# Side-chain preferences of a minibinder against ribosome-recycling factor

Target, *Porphyromonas gingivalis* ribosome-recycling factor: MEIKELIAKATANMEKAVEYLDEQLSHVRAGKASPKLLDGIMVMYYGNATPLTQVASINTPDAKTIVVTPWERSLIKDIEKAIMDSPLGITPENNGELIRLGLPPLTEERRRQLVKQTKGDAEDAKVSVRNARRDAIDAIKKSVKTDGTPEDVAKDAEAEMQKVHDRYIKKIDELFAEKEKEIMTV

Starting 93-residue minibinder: MEIYERYKSLSPEEQDAYKREQARKIGASNLEQQLKNIIRLVEEYEANPDDPQVRERARRNVHLLKEFYEEFYGNEEAEAYRLIMELVALVDQ

The predicted pose of the binder on its target:
């Protein structure tokens, strides 16, 4: 395998490690407002226990706020009571037309737990990046012995692999820092 | 149901203080009200264990509280979480 192909292969593997990390971080929930928080709430509608989503629109205007707008204004008090009796433990703010729910912040313990999980994922990605660099350098060194690659060409290729590695380590650090900031803000 | 049985042996004033203390211990602003709501539902289930509507309501709400706790509070070594898990076991039997 030519030196250019060894570098390209290692770079592709490093890119896959960063893409995998990015996908894993996208699945880390940080206590953001979501209609799914209301999925178990039932409201009596014409004598039937009816899911809240069937009698109201549910919107999340920001990360800490859920707004429930009844399809029929006459239902607003029944919806308010259903929310008050629910496991959310939130006092709804009813203005006669819609209901606002303010989510509590994450606890300190939950924030530390998510940051620790995220840091572990970032370290796993760094291990993958280091392994890709190591494999490429080993193959470059082998090519001097087996393919007659000049030593100065091999040295330049190893230097390039180090630069590529450092670039991907920095990308991982940036992804982690961004996720950590998100966790600490919610 | 070691924690839940101990809770039930408390006076009403001690039960209120217990729920407040659990919320304070983990810094969870909504937990006091959440425990009040969920224990009321579980008590209704215990009084009417054969009513499928009462049973399903208790089961649905206890599981929602467990998920909310895990998402927002996270401290699974805390006594409050162990109590919630006892309630899960009670409603799932």
């Amino acid at each position: 395998m030519e030196i250019k192909e060894l570098i390209a292969k290692a770079t592709a593997n490093m890119e896959k490690a960063v893409e995998y990390l990015d996908e894993q971080l996208s699945h880390v929930r940080a206590g953001k407002a979501s209609p799914k928080l209301l999925d178990g709430i039932m409201v009596m509608y014409y004598g039937n226990a009816t899911p809240l989503t069937q009698v109201a629109s549910i919107n999340t205007p920001d990360a800490k706020t859920i707004v429930v707008t009844p399809w029929e204004r006459s239902l607003i008090k029944d919806i308010e009571k259903a929310i008050m009796d629910s496991p959310l433990g939130i006092t709804p703010e009813n203005n006669g037309e819609l209901i606002r729910l303010g989510l509590p912040p994450l606890t300190e313990e939950r924030r530390r737990q998510l940051v620790k999980q995220t840091k572990g994922d970032a370290e796993d990605a760094k291990v993958s990046v280091r392994n890709a660099r190591r494999d490429a350098i080993d193959a470059i060194k082998k090519s001097v012995k087996t393919d007659g690659t000049p030593e100065d060409v091999a040295k330049d290729a190893e230097a390039e692999m180090q630069k590529v590695h450092d670039r991907y380590i920095k990308k991982i650090d940036e992804l982690f820092a961004e996720k950590e900031k998100e966790i600490m803000t919610v | 149901m070691e924690i839940y049985e101990r809770y039930k042996s408390l006076s009403p004033e001690e039960q209120d203080a217990y729920k407040r203390e659990q919320a304070r211990k983990i810094g969870a602003s909504n937990l006091e009200q959440q425990l009040k709501n969920i224990i009321r539902l579980v008590e209704e289930y215990e009084a009417n264990p054969d009513d499928p509507q009462v049973r399903e309501r208790a089961r649905r709400n206890v599981h929602l509280l467990k998920e909310f706790y895990e998402e927002f509070y996270g401290n699974e070594e805390a006594e409050a979480y162990r109590l919630i898990m006892e309630l899960v076991a009670l409603v799932d039997q």

The site consisted mostly of target loops, with exposed backbone and hydrophobic residues (L37, P87, L88, L103, P104, L106) alongside the basic R29 and R110. The binder's third helix lay against target residues 84–89, while its fourth ran from target M42 to R110. All structures and binding outcomes described here were predicted, with no affinity measurements behind them. Each candidate was compared with its parent, the best design up to that point.

## 1. E71→Q + F72→T

E71→Q + F72→T was predicted to diminish binding greatly. In the parent's fourth helix, E71 formed salt bridges with target R29 and R110, while F72 nestled among G31, L37, L103, P104 and L106. Neutral glutamine lost both bridges, and the small threonine kept only the L106 packing and a backbone bond to T107. Either loss could have been responsible.

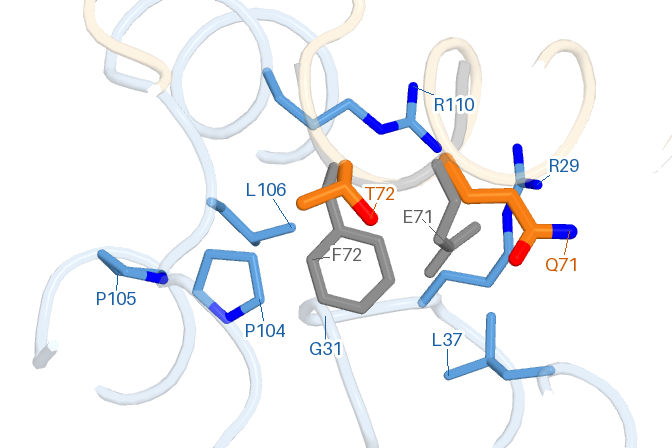
F72→T + E71→Q near target R29, L106 and R110, with old side chains gray, new ones orange and target residues blue. Here and below, any dashes link polar atoms that lie close in one sampled model; the description keeps to bonds found in a majority of the models.

## 2. Q34→K + R60→E

Predicted binding was far weaker with Q34→K + R60→E. Binder Q34, in the third helix, had hydrogen-bonded to the backbone of target P87 and L88, and R60, in the fourth, to that of G40. Glutamate cannot donate such a bond, but the candidate had no reliable pose in which to examine that explanation.

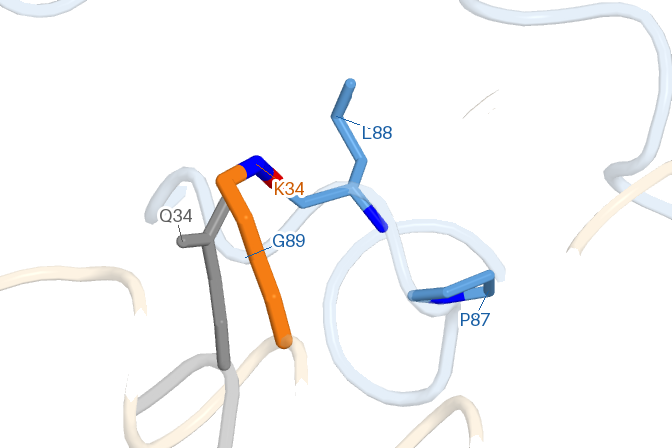
Q34→K beside target P87, L88 and G89.

## 3. G27→P + E71→L

G27→P + E71→L underperformed severely in silico. Leucine still touched target R29 but could supply neither the salt bridges nor the hydrogen bond to G31. The proline, in a binder loop, made no lasting contact, and binder N30 lost its bond to target G89.

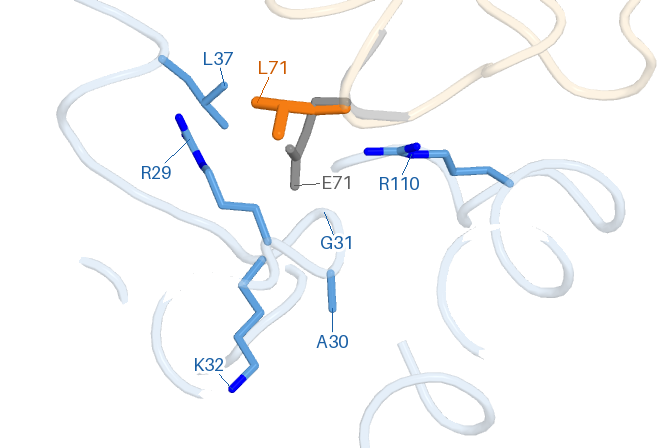
E71→L with target R29, G31 and R110.

## 4. E71→S + Y73→E

With E71→S + Y73→E, predicted binding fell sharply. Binder Y73 had rested against target T107. The candidate could not be placed with confidence, although serine is presumably too short, as well as uncharged, to replace E71 beside the target's arginines.

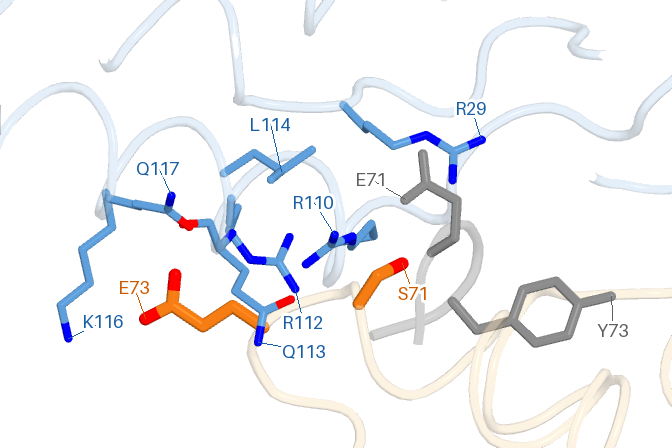
E71→S + Y73→E overlaid on the parent's pose, near target R29, R110 and Q113.

## 5. E71→D + F72→N

E71→D + F72→N underperformed the parent in silico. Aspartate kept the negative charge yet formed neither salt bridge, suggesting that glutamate's reach mattered. The polar asparagine packed only against target L106, giving up most of the surface the phenyl ring had covered.

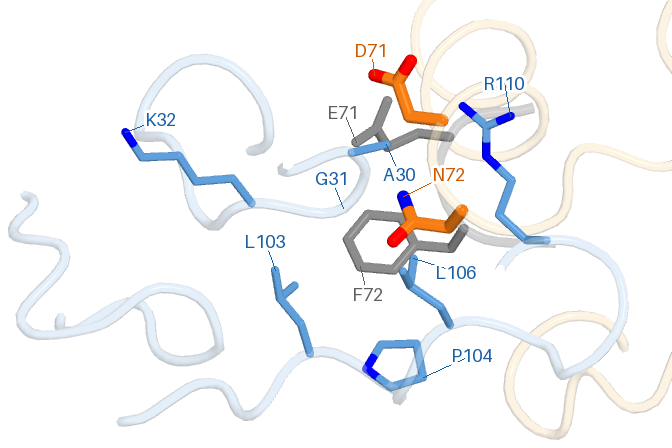
F72→N + E71→D among target G31, L103, L106 and R110.

## 6. L65→I + E71→K

Predicted binding was much weaker for L65→I + E71→K. Isoleucine, in the fourth helix, packed against target P87, which leucine had only grazed. Lysine, however, removed the salt bridges and put a positive charge near target R29 and R110, which probably repelled it.

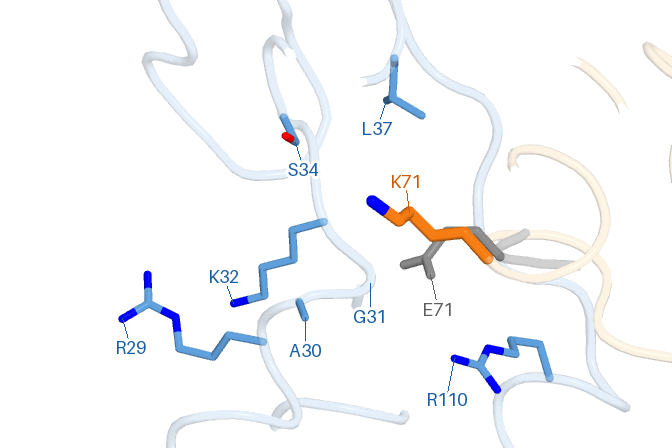
E71→K near target R29, K32 and R110.

## 7. E71→N + F72→Y

E71→N + F72→Y was predicted to diminish binding drastically. No dependable pose emerged. Asparagine removed the charge that had paired with the target's arginines, and tyrosine added a hydroxyl that may have suited F72's largely nonpolar surroundings poorly.

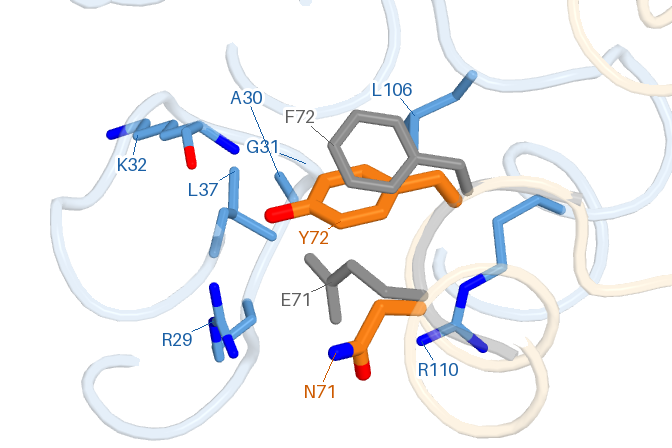
F72→Y + E71→N superimposed on the parent's pose, with target R29, L37 and L106.

## 8. R60→M + E71→Y

R60→M + E71→Y gave weaker predicted binding. Methionine preserved the packing against target G40 and M42 but not the hydrogen bond to G40. Tyrosine lay along target R29, G31 and K32 and bonded to the K32 backbone, which apparently did not make up for the lost salt bridges and other bonds.

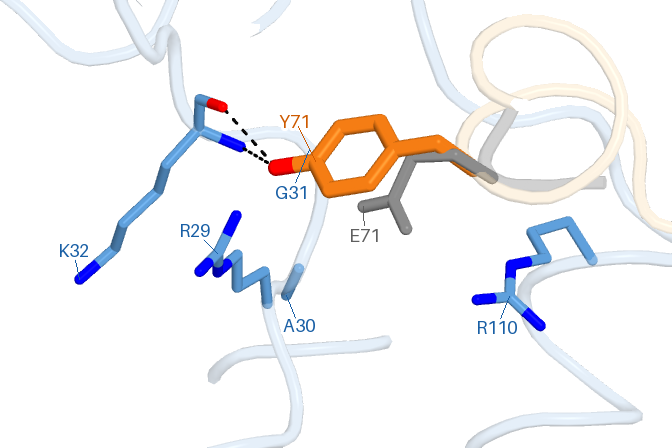
E71→Y alongside target R29, G31 and K32.

## 9. L64→I + E67→K

L64→I + E67→K was predicted to boost binding, and this candidate became the parent. Both edits lay in the fourth helix. Isoleucine touched target G40 and P87 just as leucine had, and neither residue at position 67 held a steady contact, so the contacts did not explain the gain. Lysine may have complemented the nearby target D39, but neither edit was tested alone.

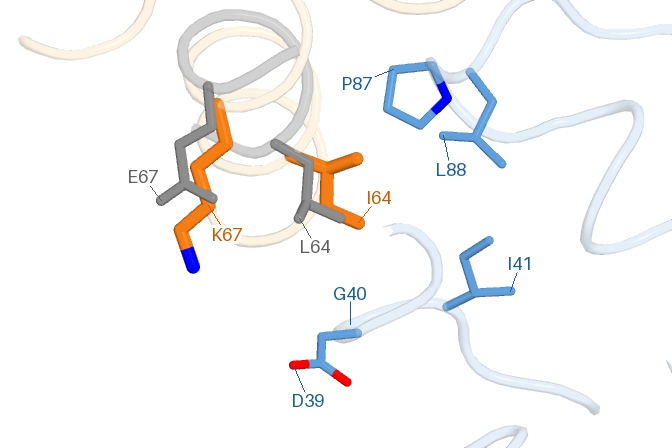
L64→I + E67→K with target D39, G40 and P87.

## 10. R60→I + E71→F

R60→I + E71→F underperformed the new parent in silico. Isoleucine lost the contact with target M42 and the bond to G40. Phenylalanine packed against target R29 and L37 but gave up the bond to G31, a residue that binder F72 also stopped touching. E71 showed no salt bridges in this parent's model, so its value may have extended beyond charge pairing.

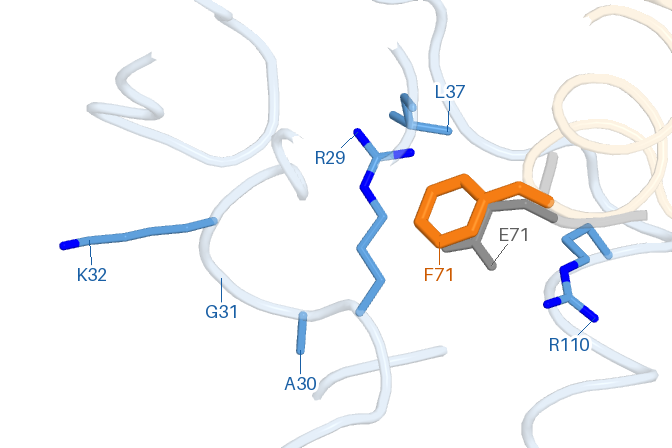
E71→F near target R29, G31 and L37.

## 11. R24→E + I26→V

Predicted binding was stronger with R24→E + I26→V, and both edits were carried forward. These second-helix positions hardly met the target: residue 24 made no stable contact, and residue 26 went from brushing T107 to brushing R110.

The pose shifted, however. Binder G27 gained a backbone hydrogen bond with target T107, binder N37 exchanged its bonds to M84 and S86 for one to P87, and binder Q34 lost its own to P87. The benefit was plausibly indirect and could not be assigned to either edit.

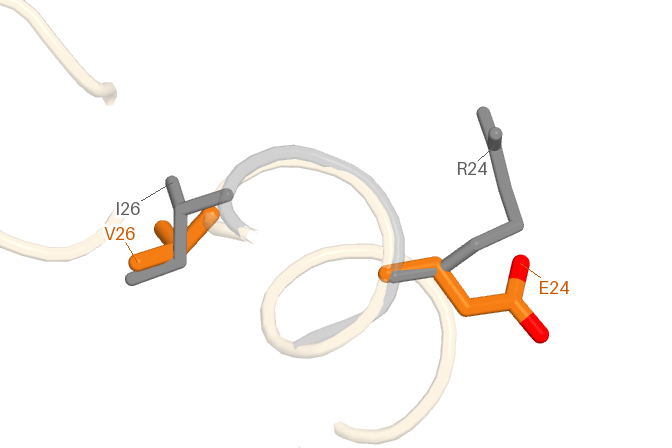
I26→V + R24→E, with the earlier binder laid onto the new pose.

## 12. G27→Y + I38→Y

G27→Y + I38→Y weakened predicted binding substantially. In the parent, G27 bonded to target T107 and I38, in the third helix, rested on P87. Bulky rings may have crowded these close approaches, though no trustworthy pose was available to confirm it.

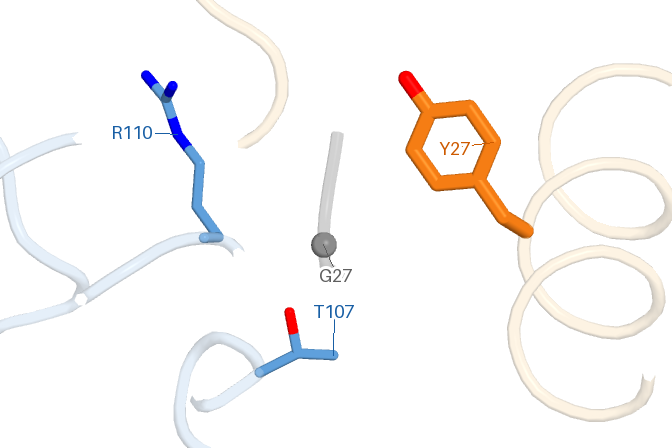
G27→Y placed on the parent's pose, beside target T107 and R110.

## 13. F68→Y + F72→Y

F68→Y + F72→Y underperformed by a wide margin in silico. Binder residue 68 kept target L88 but lost L37 and I90. Residue 72 lost K32 and L103 while gaining a backbone bond with T107, and the parent's salt bridge from E71 to target R29 disappeared. Since only hydroxyls were added, at least one ring position seemed intolerant of extra polarity or bulk.

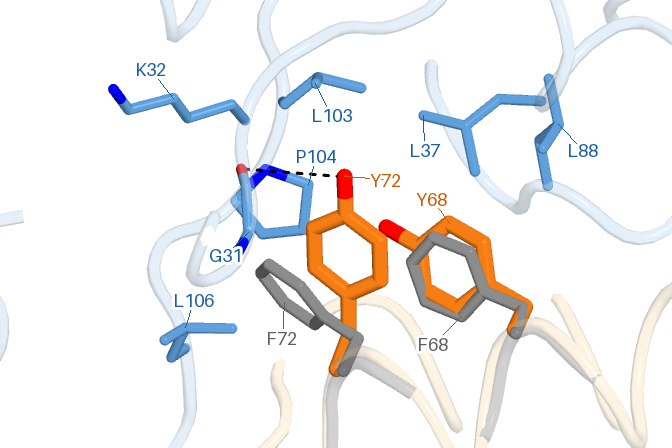
F72→Y + F68→Y among target L37, L88 and L103, with the parent laid onto the new pose.

## 14. K67→Q + E71→L

For K67→Q + E71→L, predicted binding was far weaker. In the parent, K67 touched target D39 and E71 paired with R29. Glutamine lost its contact and leucine merely packed against R29, consistent with a cost for removing complementary charges. The pose also moved, breaking the bond between binder G27 and target T107.

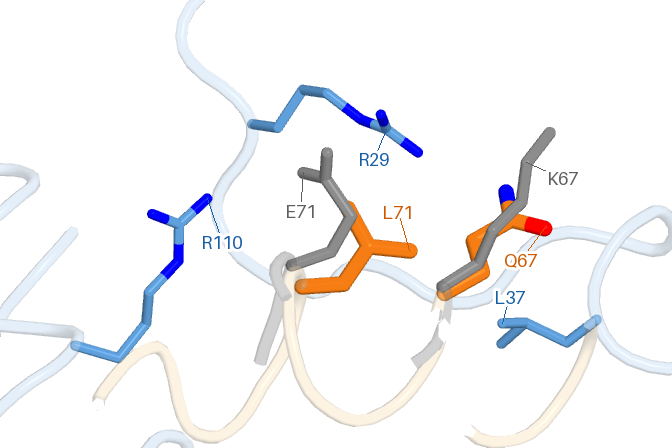
E71→L + K67→Q with target R29, L37 and R110, the parent overlaid on the new pose.

## 15. I64→Y + E70→D

I64→Y + E70→D was predicted to diminish binding. Tyrosine bonded to the backbone of target L37 but abandoned G40 and I41, while residue 70, previously just grazing R29, made a backbone bond to R110. The binder shifted and its G27 lost target T107, perhaps to accommodate the larger ring.

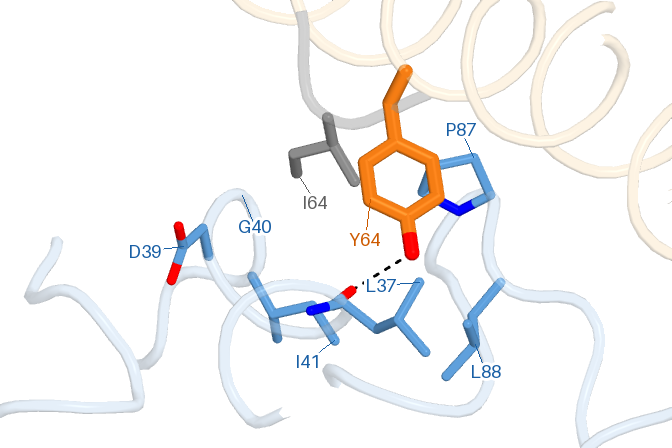
I64→Y among target L37, G40, I41 and P87.

## 16. G27→H + Y73→T

G27→H + Y73→T fell far short of the parent in silico. No convincing pose was found. Histidine may have disturbed the binder loop's approach to target T107, and threonine may have been too small to replace Y73 against L106.

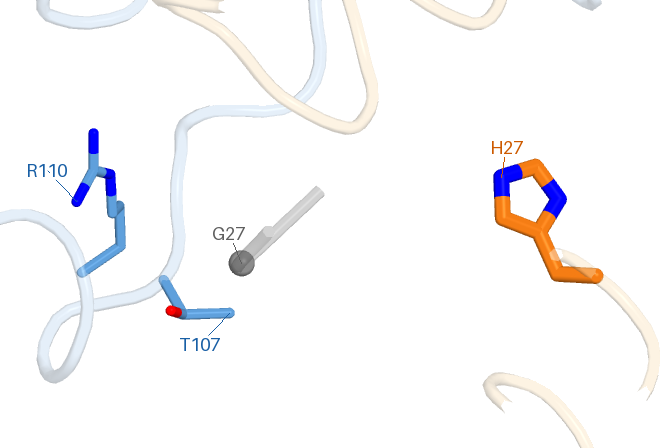
G27→H overlaid on the parent's pose, near target T107 and R110.

## The final design and what the target favored

Candidate 11 was the best overall, carrying R24→E + I26→V + L64→I + E67→K, with far stronger predicted binding than the starting design.

Final sequence: MEIYERYKSLSPEEQDAYKREQAEKVGASNLEQQLKNIIRLVEEYEANPDDPQVRERARRNVHILKKFYEEFYGNEEAEAYRLIMELVALVDQ

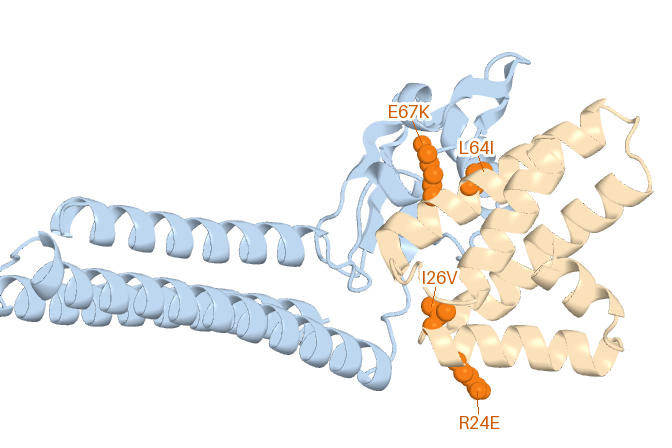
The final complex, with the target pale blue, the binder pale orange and the side chains changed from the start as orange spheres.

The predictions favored a hydrophobic face on the binder's fourth helix: isoleucine at 64 against target G40, I41, P87 and L88, and phenylalanines at 68 and 72 around L37. Flanking them were R60 against target M42, K67 beside D39, Y73 on L106 and E71 paired with R29. On the third helix, the amides of N30, Q34 and N37 bonded to the backbone of target residues 87–89, while the binder's loop glycine at 27 met T107.

The predictions disfavored every candidate that replaced binder E71, F72, R60 or G27, as well as those placing tyrosine at 38, 64 or 68. Because edits always came in pairs, these preferences remain inferences, best supported for a long acidic side chain at 71 and a nonpolar aromatic ring at 72.